Side-chain changes in an antibody Fv modeled against a bacterial imine deaminase

The target was a bacterial reactive intermediate/imine deaminase. Its site spanned helical surfaces and adjoining loops, with hydrophobic patches set among acidic and basic side chains.

Target sequence: MEKTVIKTNKAPVPVARYSQGIKIGNMLYTQGTIALDPQTNKMVEGDIIVQTKRVFESLTAILDSAGMKPEDVIKANVYVSDLKDFQEFNKLYNAYFPADPPPVRTTVQAKLPLNALVEVEVVAWKA

Starting Fv: VH: EVQLVESGGGLVQPGRSLKLSCLASGSGSSLGRMKWIRQAPGKGLEWVASILNSGSMTYYADTVKGRFTISRDNARNTLYLQMTSLRSEDTALYYCAAELYSSKSSMQEFWGPGTVVTVSS VL: EIVLTQSPTTMAASPGEKVTLNCLASSSIEYITWYQQKSGASPKLWIYGTSKLASGVPNRFSGSGSGTSYSLAISSMEAEDVATYYCLHDLFKYPHTFGAGTKLELK

Computed backbone of the complex, before any changes:
């Protein structure tokens, strides 16, 4: 199995030494994604709804570059800066992953880069 | 100040095709999800199609599925709607709308003035 | 597909009156978006995330609801609030659906 680096300008370009995604065989591993604008590479400073939408648009761009869709996601790691935002985040999360079975999931509170409200990384698999 | 301008509407006979365009200008930030919304004369709003920023994830209302194709050219900041097998019930004002990624704290969404499509014998 | 039922179809209010517009979903949804459309104009994003006011929307507007029942309220009607208001289910779940709209008039 060969390792393929996933790059797209429809998601924020890396600002440090990491890849947006790595595909090996039928598996894709993505970066942790915060709400950066892919054109300016600056933080979108909106509320949890605005930031979560930007995060999922970036993840969708990374998935698409690997020939995958949100329905191919099998694992989601979620980091929120304040758990008071958890229920609002979940509304968007549930809408993004409506298919059965949903991805396996971990959600924790953490201080995030650039005062981001949310960061998400996913693992995807497609036969 | 983002501005959206639709074009390509007109009068056509049933069964014919039209391609609508929507040009976005004035954005310093990326446009997110874009969509076509239509409004028949004297009627409410109807969602027609959406396309994500990536350009490959597209979604359609059941009433247009198989006949309409949404696409976008991010390099030209242009959204398209290819309409085929047009019917009289497709007669409407067609709006283009786009979400804007920005540093603002509130959600921003911009709409064009629309382009009129009339399908009549 | 989610069907949104807006009520009332038409409403008239005097200046200063409280106004409540309703949007009922056919099954439980996560949140609702509201649009304002004035006669002869394009719709404007008014409320997103059920309760968040879009940029430039006066504080007299509010949104609320959960599950299947959502509303838009105006604490004190003003003449500039005359418009048709549409609710929309527009998250990542497709197809998206609009309600039929509520036309708000000045009494």
């Amino acid at each position: 199995m060969e390792k393929t680096v996933i790059k797209t300008n429809k998601a924020p370009v890396p600002v440090a030494r990491y890849s947006q995604g790595i595909k090996i065989g039928n598996m894709l591993y993505t970066q942790g994604t915060i709400a950066l604008d892919p054109q300016t590479n600056k933080m979108v400073e909106g509320d949890i709804i605005v930031q979560t939408k930007r995060v999922f648009e970036s993840l969708t761009a990374i998935l698409d570059s690997a020939g995958m869709k949100p329905e191919d996601v099998i694992k989601a790691n979620v980091y929120v800066s304040d758990l008071k935002d958890f229920q609002e985040f979940n509304k968007l999360y549930n809408a993004y992953f409506p298919a059965d079975p949903p991805p396996v999931r971990t959600t924790v509170q953490a201080k995030l880069p650039l005062n981001a409200l949310v960061e998400v990384e996913v693992v995807a698999w497609k036969a | 100040e983002v501005q959206l301008v639709e074009s390509g509407g007109g009068l056509v006979q049933p069964g014919r095709s039209l391609k609508l365009s929507c040009l976005a200008s004035g954005s310093g930030s990326s446009l997110g999800r874009m969509k076509w919304i239509r409004q028949a004369p004297g009627k409410g709003l109807e969602w027609v199609a959406s396309i994500l920023n990536s350009g490959s994830m597209t979604y359609y209302a059941d009433t247009v599925k198989g006949r309409f194709t949404i696409s976008r050219d991010n390099a030209r900041n242009t959204l398209y709607l290819q309409m085929t097998s047009l019917r009289s019930e497709d007669t409407a004002l067609y709006y283009c709308a786009a979400e804007l990624y920005s540093s603002k704290s509130s959600m921003q969404e911009f709409w064009g003035p629309g382009t009129v499509v009339t399908v009549s014998s | 597909e989610i069907v949104l039922t807006q009520s009332p179809t038409t409403m008239a209010a005097s200046p200063g009156e409280k106004v409540t517009l309703n949007c009922l979903a056919s099954s439980s949804i996560e949140y609702i978006t509201w649009y304002q459309q004035k006669s002869g104009a394009s719709p404007k994003l008014w409320i997103y995330g059920t309760s968040k006011l879009a940029s430039g929307v006066p504080n007299r507007f509010s949104g609320s609801g959960s599950g299947t029942s959502y509303s838009l309220a105006i604490s004190s009607m003003e003449a500039e609030d005359v418009a048709t208001y549409y609710c929309l289910h527009d998250l990542f779940k497709y197809p998206h659906t609009f309600g039929a709209g509520t036309k708000l008039e000045l009494k």

All complexes were computer models, so both the structures and the binding outcomes were predictions rather than measurements. Binder residues carry H: for the heavy chain or L: for the light chain, numbered sequentially along each; target residues have no prefix.

At the outset, the heavy chain met K10, the D37–Q39 loop and the helix bearing K53, R54 and E57. The light chain lay against D47, I49 and the stretch from K91 to Y96, with L:F92 nestled among K53, F56, L92, A95 and Y96. Each variant was compared with the reference, the best design up to that point.

H:S30F+H:E99I was predicted to diminish binding sharply. In CDR-H1, serine had hydrogen-bonded to D37 and the Q39 backbone, whereas phenylalanine only rested against P38, Q39 and R54. In CDR-H3, isoleucine gave up the glutamate's salt bridge to K53 and found no lasting partner. Lost polar pairing probably outweighed the added packing, though either mutation could have been responsible.

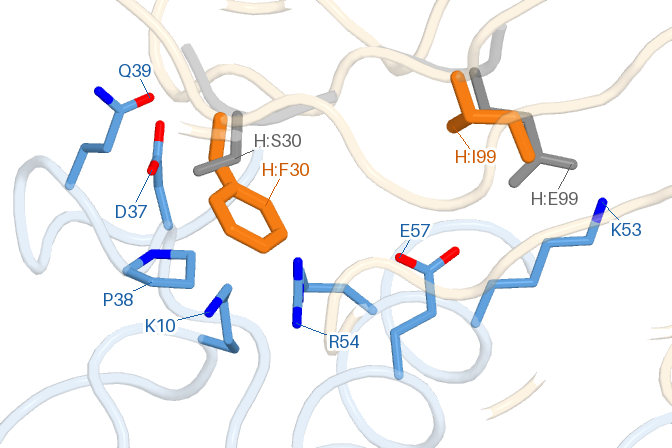
H:S30F+H:E99I near D37, Q39, K53 and R54, with old side chains gray, new ones orange and target residues blue. Each close-up shows one of several predicted models, with close polar atoms joined by dashes; the description keeps to bonds found in a majority of the models.

H:S54Q, in CDR-H2, left predicted binding essentially unchanged. Serine had lain against K10 and made a backbone hydrogen bond to it. Glutamine lost that bond but extended its packing to P38 and Q39, apparently an even trade. The starting design remained the reference.

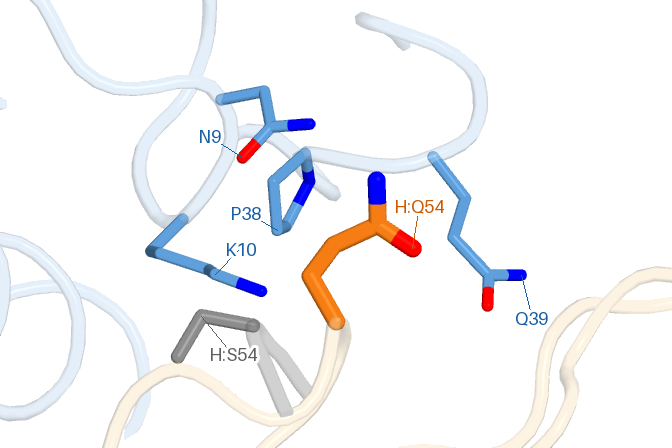
H:S54Q beside K10, P38 and Q39, with the old binder superimposed on the new pose.

H:S102T+H:S103D was predicted to diminish binding and was set aside. These CDR-H3 positions only grazed the V44–G46 loop, before and after. An aspartate near E45 may have been electrostatically unwelcome, but such faint contacts offered no firm explanation.

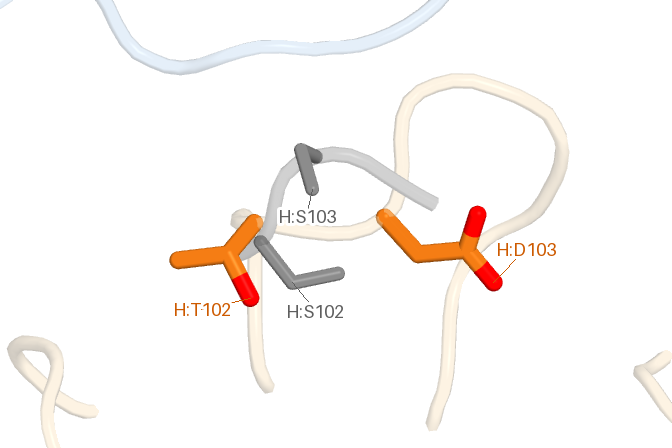
H:S102T+H:S103D, with the old binder superimposed on the new pose and no target residue near enough to draw.

L:Y31M, in CDR-L1, was predicted to boost binding. Methionine kept the tyrosine's contacts with I49 and L92 and also reached K91, while L:K52 gained a salt bridge to E88. A flexible, nonpolar chain seemed to fit this patch better than a rigid ring. The variant became the reference.

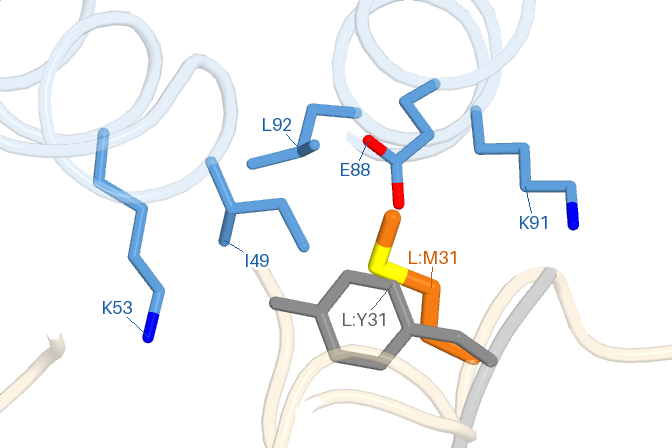
L:Y31M among I49, K91 and L92.

A further boost was predicted for H:R33L+H:N53Q, and both mutations were kept. Leucine in CDR-H1 made no persistent contact, but it removed a positive charge from beside K53. In CDR-H2, asparagine had scarcely reached P38 and R54; glutamine, one methylene longer, packed against P38 and hydrogen-bonded to D37 and R54. Relief of repulsion and better polar reach could each have helped.

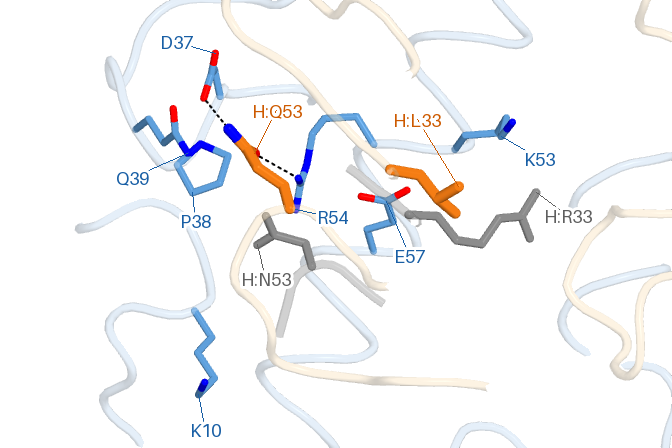
H:R33L+H:N53Q with D37, P38, K53 and R54.

H:S29L+H:L33S was predicted to boost binding and became the reference. Neither CDR-H1 position held a steady contact with the target before or after. Moreover, the H:E99 salt bridge to K53 and the H:Y101 hydrogen bond to E57 disappeared, so the contacts did not explain the gain.

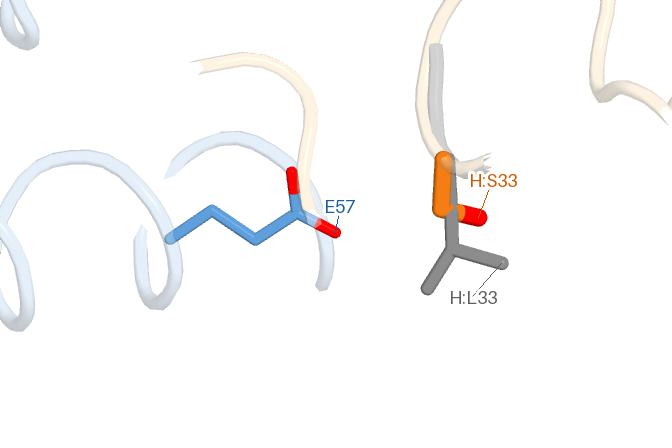
H:L33S near E57.

With H:S103T+L:Y48T, the models predicted greatly diminished binding. H:T103 merely brushed E45, as the serine had. The framework residue L:Y48, however, had hydrogen-bonded to D47 and covered both D47 and I49, and the shorter threonine did neither. L:M31 also lost touch with I49. Uncovering this patch was the likelier cause, and the return of the H:E99–K53 bridge did not compensate.

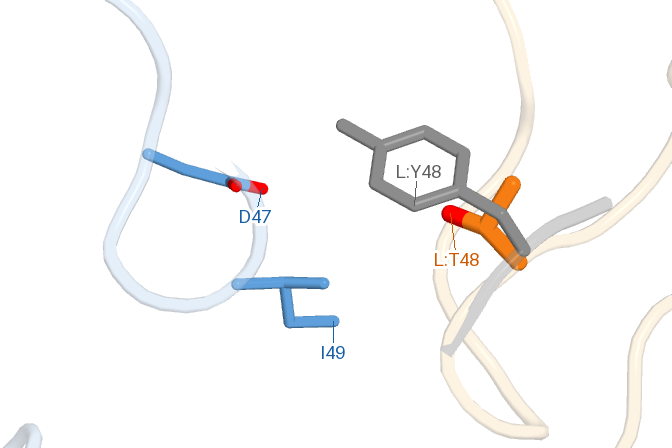
L:Y48T opposite D47 and I49.

H:S54Q+H:K104L+H:M107L was predicted to boost binding, and all three were carried forward. This time H:Q54 added packing against P38 and a hydrogen bond to its backbone while staying on K10. In CDR-H3, H:L104 skimmed E45 and G46 as lysine had, and H:L107 retained the methionine's contact with V50 but not with K53. H:Y101 also gained a hydrogen bond to R54. Since H:S54Q alone had been neutral in an earlier background, the benefit could have depended on context or come from the leucines.

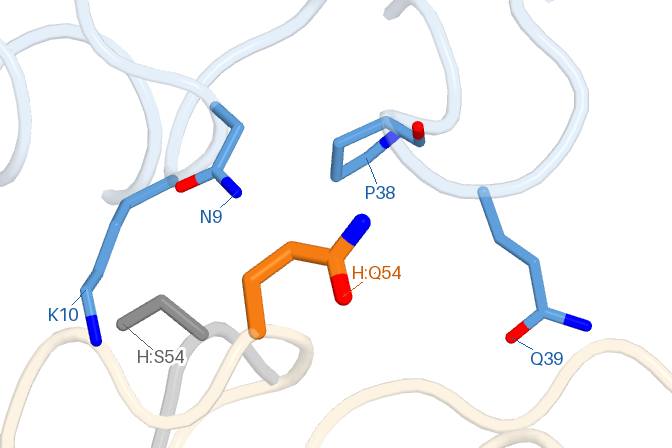
H:S54Q alongside K10, P38 and Q39.

Diminished binding was predicted for H:S56Q+H:S102K, which left the reference in place. In CDR-H2, H:Q56 kept the serine's contact with K10 and added A61 and a hydrogen bond to the E57 backbone, while H:K102 drifted from E45. Other contacts formed too, but H:Q54 lost its bond to P38 and H:M57 left D64. The larger residue may have gained its contacts at its neighbors' expense.

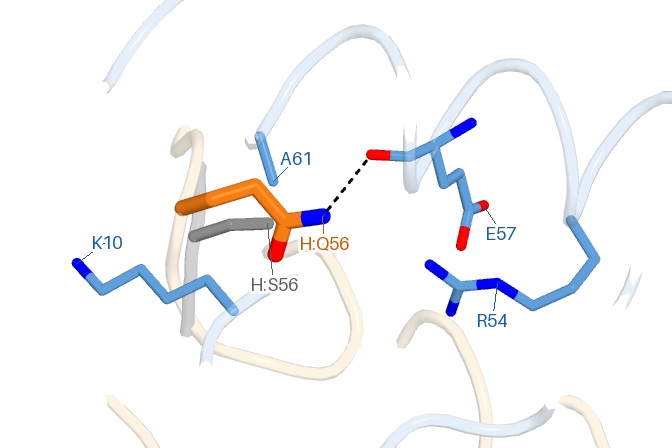
H:S56Q near K10, E57 and A61.

H:S30D+H:S56N+H:M57L was predicted to diminish binding substantially. The H:S30 hydrogen bond to D37 gave way to two carboxylates close together, a plausible penalty. H:N56 still met K10, but H:L57 touched only T60, where methionine had also reached D64. The H:Q54 bond to P38 was lost as well, and no single mutation could be blamed.

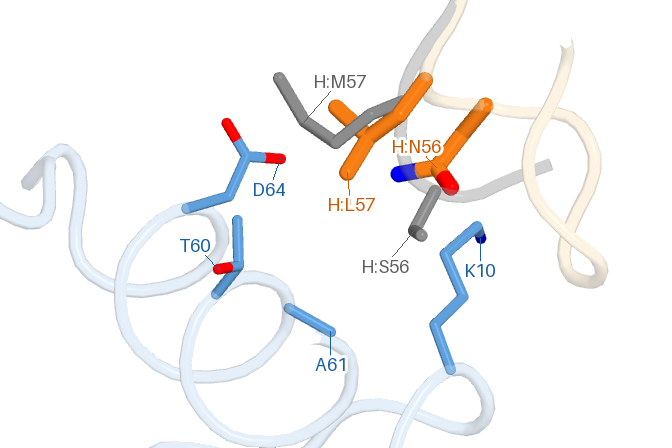
H:S56N+H:M57L facing K10, T60 and D64.

H:Q53L+H:S105H brought a steep predicted drop in binding. Leucine preserved the packing against P38 but had no amide with which to bond D37 and R54. In CDR-H3, serine had formed a backbone-to-backbone hydrogen bond with D47, which histidine hardly reached. The bonds from H:Q54 to P38 and H:Y101 to R54 also vanished, suggesting that these polar contacts supported one another.

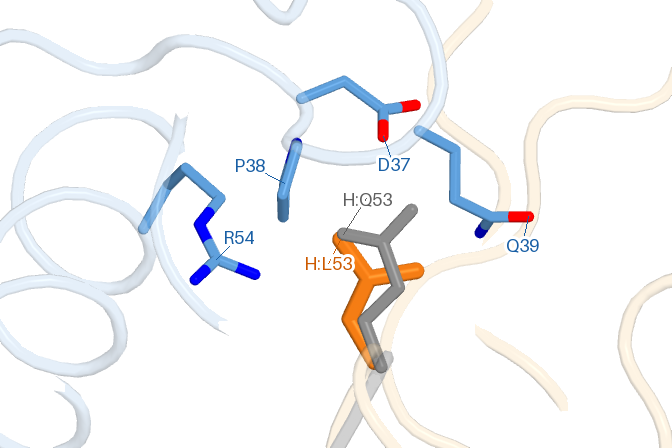
H:Q53L with D37, P38 and R54.

H:L52G+H:Q54S+H:M57S, all in CDR-H2, was predicted to diminish binding. Glycine abandoned the leucine's packing against E57, H:S54 kept K10 but lost P38, and H:S57 only just reached T60 and no longer met D64. Together, the smaller residues probably left the loop covering too little of the target.

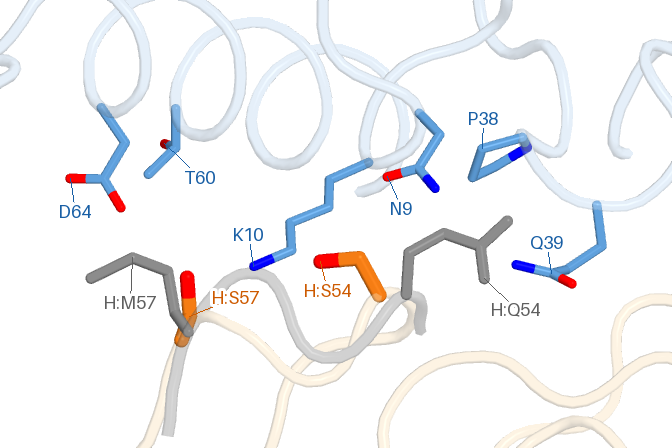
H:Q54S+H:M57S near K10, P38, T60 and D64.

For H:S102A+L:G49E, binding was predicted to diminish greatly, although the complex could not be modeled with confidence. In the reference, H:S102 had lightly touched E45, and L:G49 in CDR-L2 had lain at the edge of I49. Glutamate might have crowded that spot or repelled nearby D47, but without a reliable pose this remained conjecture.

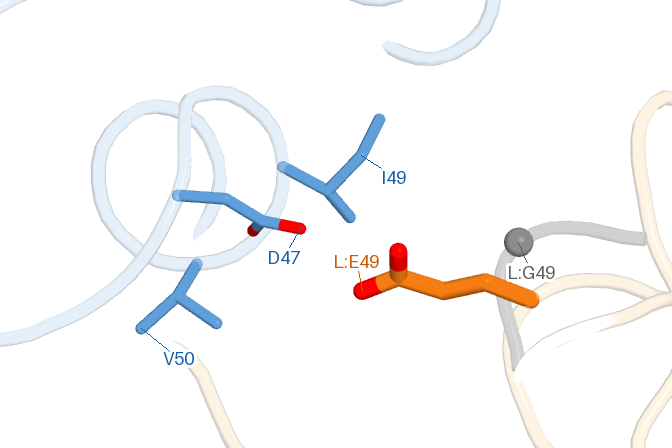
L:G49E in the vicinity of D47, I49 and V50.

H:S56E+H:S106R+L:K52D was predicted to diminish binding severely. In CDR-L2, lysine had packed against D47 and I49 and formed a salt bridge with E88; aspartate instead faced both acids with a like charge. H:E56 stayed on K10 but sat close to E57, while H:R106, like the serine before it, made only glancing contact with D47. Repulsion at both new acids was a reasonable explanation.

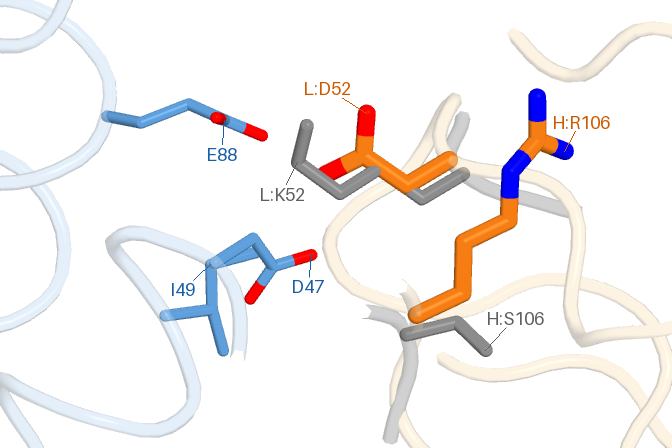
H:S106R+L:K52D with D47, I49 and E88.

A large loss of binding was predicted for H:Q53K+H:Y101R. H:K53 formed a salt bridge with D37 but surrendered the glutamine's contacts with P38 and R54. In CDR-H3, tyrosine had packed against D37, V44 and R54 and hydrogen-bonded to R54; arginine kept V44 and paired with E57, but brought positive charge next to R54. The H:Q54–P38 and H:S105–D47 bonds also broke. Where opposite charges lay so close together, new salt bridges seemed a poor substitute for neutral hydrogen-bonding groups.

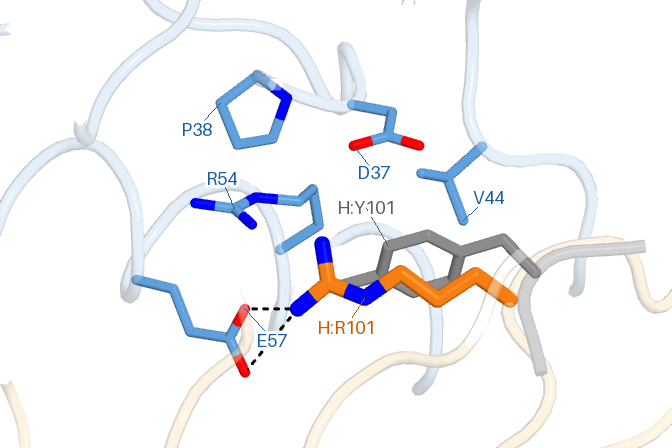
H:Y101R amid D37, V44, R54 and E57.

The best design overall was therefore the reference established by H:S54Q+H:K104L+H:M107L. It also carried H:S29L+H:R33S+H:N53Q+L:Y31M relative to the start, had a confidently modeled interface, and was predicted to bind far better than the starting Fv.

Final Fv: VH: EVQLVESGGGLVQPGRSLKLSCLASGSGLSLGSMKWIRQAPGKGLEWVASILQQGSMTYYADTVKGRFTISRDNARNTLYLQMTSLRSEDTALYYCAAELYSSLSSLQEFWGPGTVVTVSS VL: EIVLTQSPTTMAASPGEKVTLNCLASSSIEMITWYQQKSGASPKLWIYGTSKLASGVPNRFSGSGSGTSYSLAISSMEAEDVATYYCLHDLFKYPHTFGAGTKLELK

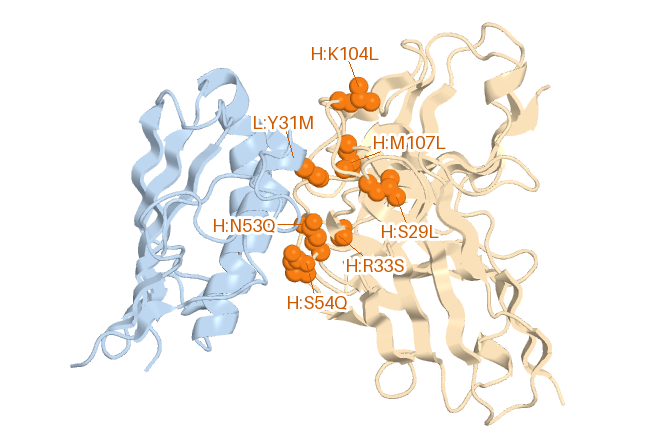
The whole final complex, with the target pale blue, the binder pale orange and side chains that differ from the start as orange spheres.

Around D37, P38 and R54, the predictions favored neutral side chains able to hydrogen-bond: a small hydroxyl at H:30, glutamine at H:53 and tyrosine at H:101. Along CDR-H2, they favored enough bulk at H:52, H:54 and H:57 to reach E57, P38, T60 and D64, with serine retained at H:56. Serine at H:105 accompanied a backbone bond to D47.

On the more hydrophobic side, the preferred arrangement had methionine at L:31 against I49, K91 and L92, tyrosine at L:48 over D47 and I49, leucine at H:107 on V50, and a positive charge at L:52 for E88. L:L91 and L:F92 covered L92 and A95 throughout the change from first design to final, but were never varied.

The predictions argued against acids near D37, D47, E57 or E88, bases beside K53 or R54, and trading hydrogen-bonding side chains for purely nonpolar ones around D37. The H:E99–K53 salt bridge was absent from the best design, so an ion pair was no guarantee of advantage. Most of these preferences came from combined mutations; only the predicted benefit of methionine at L:31 was seen in isolation.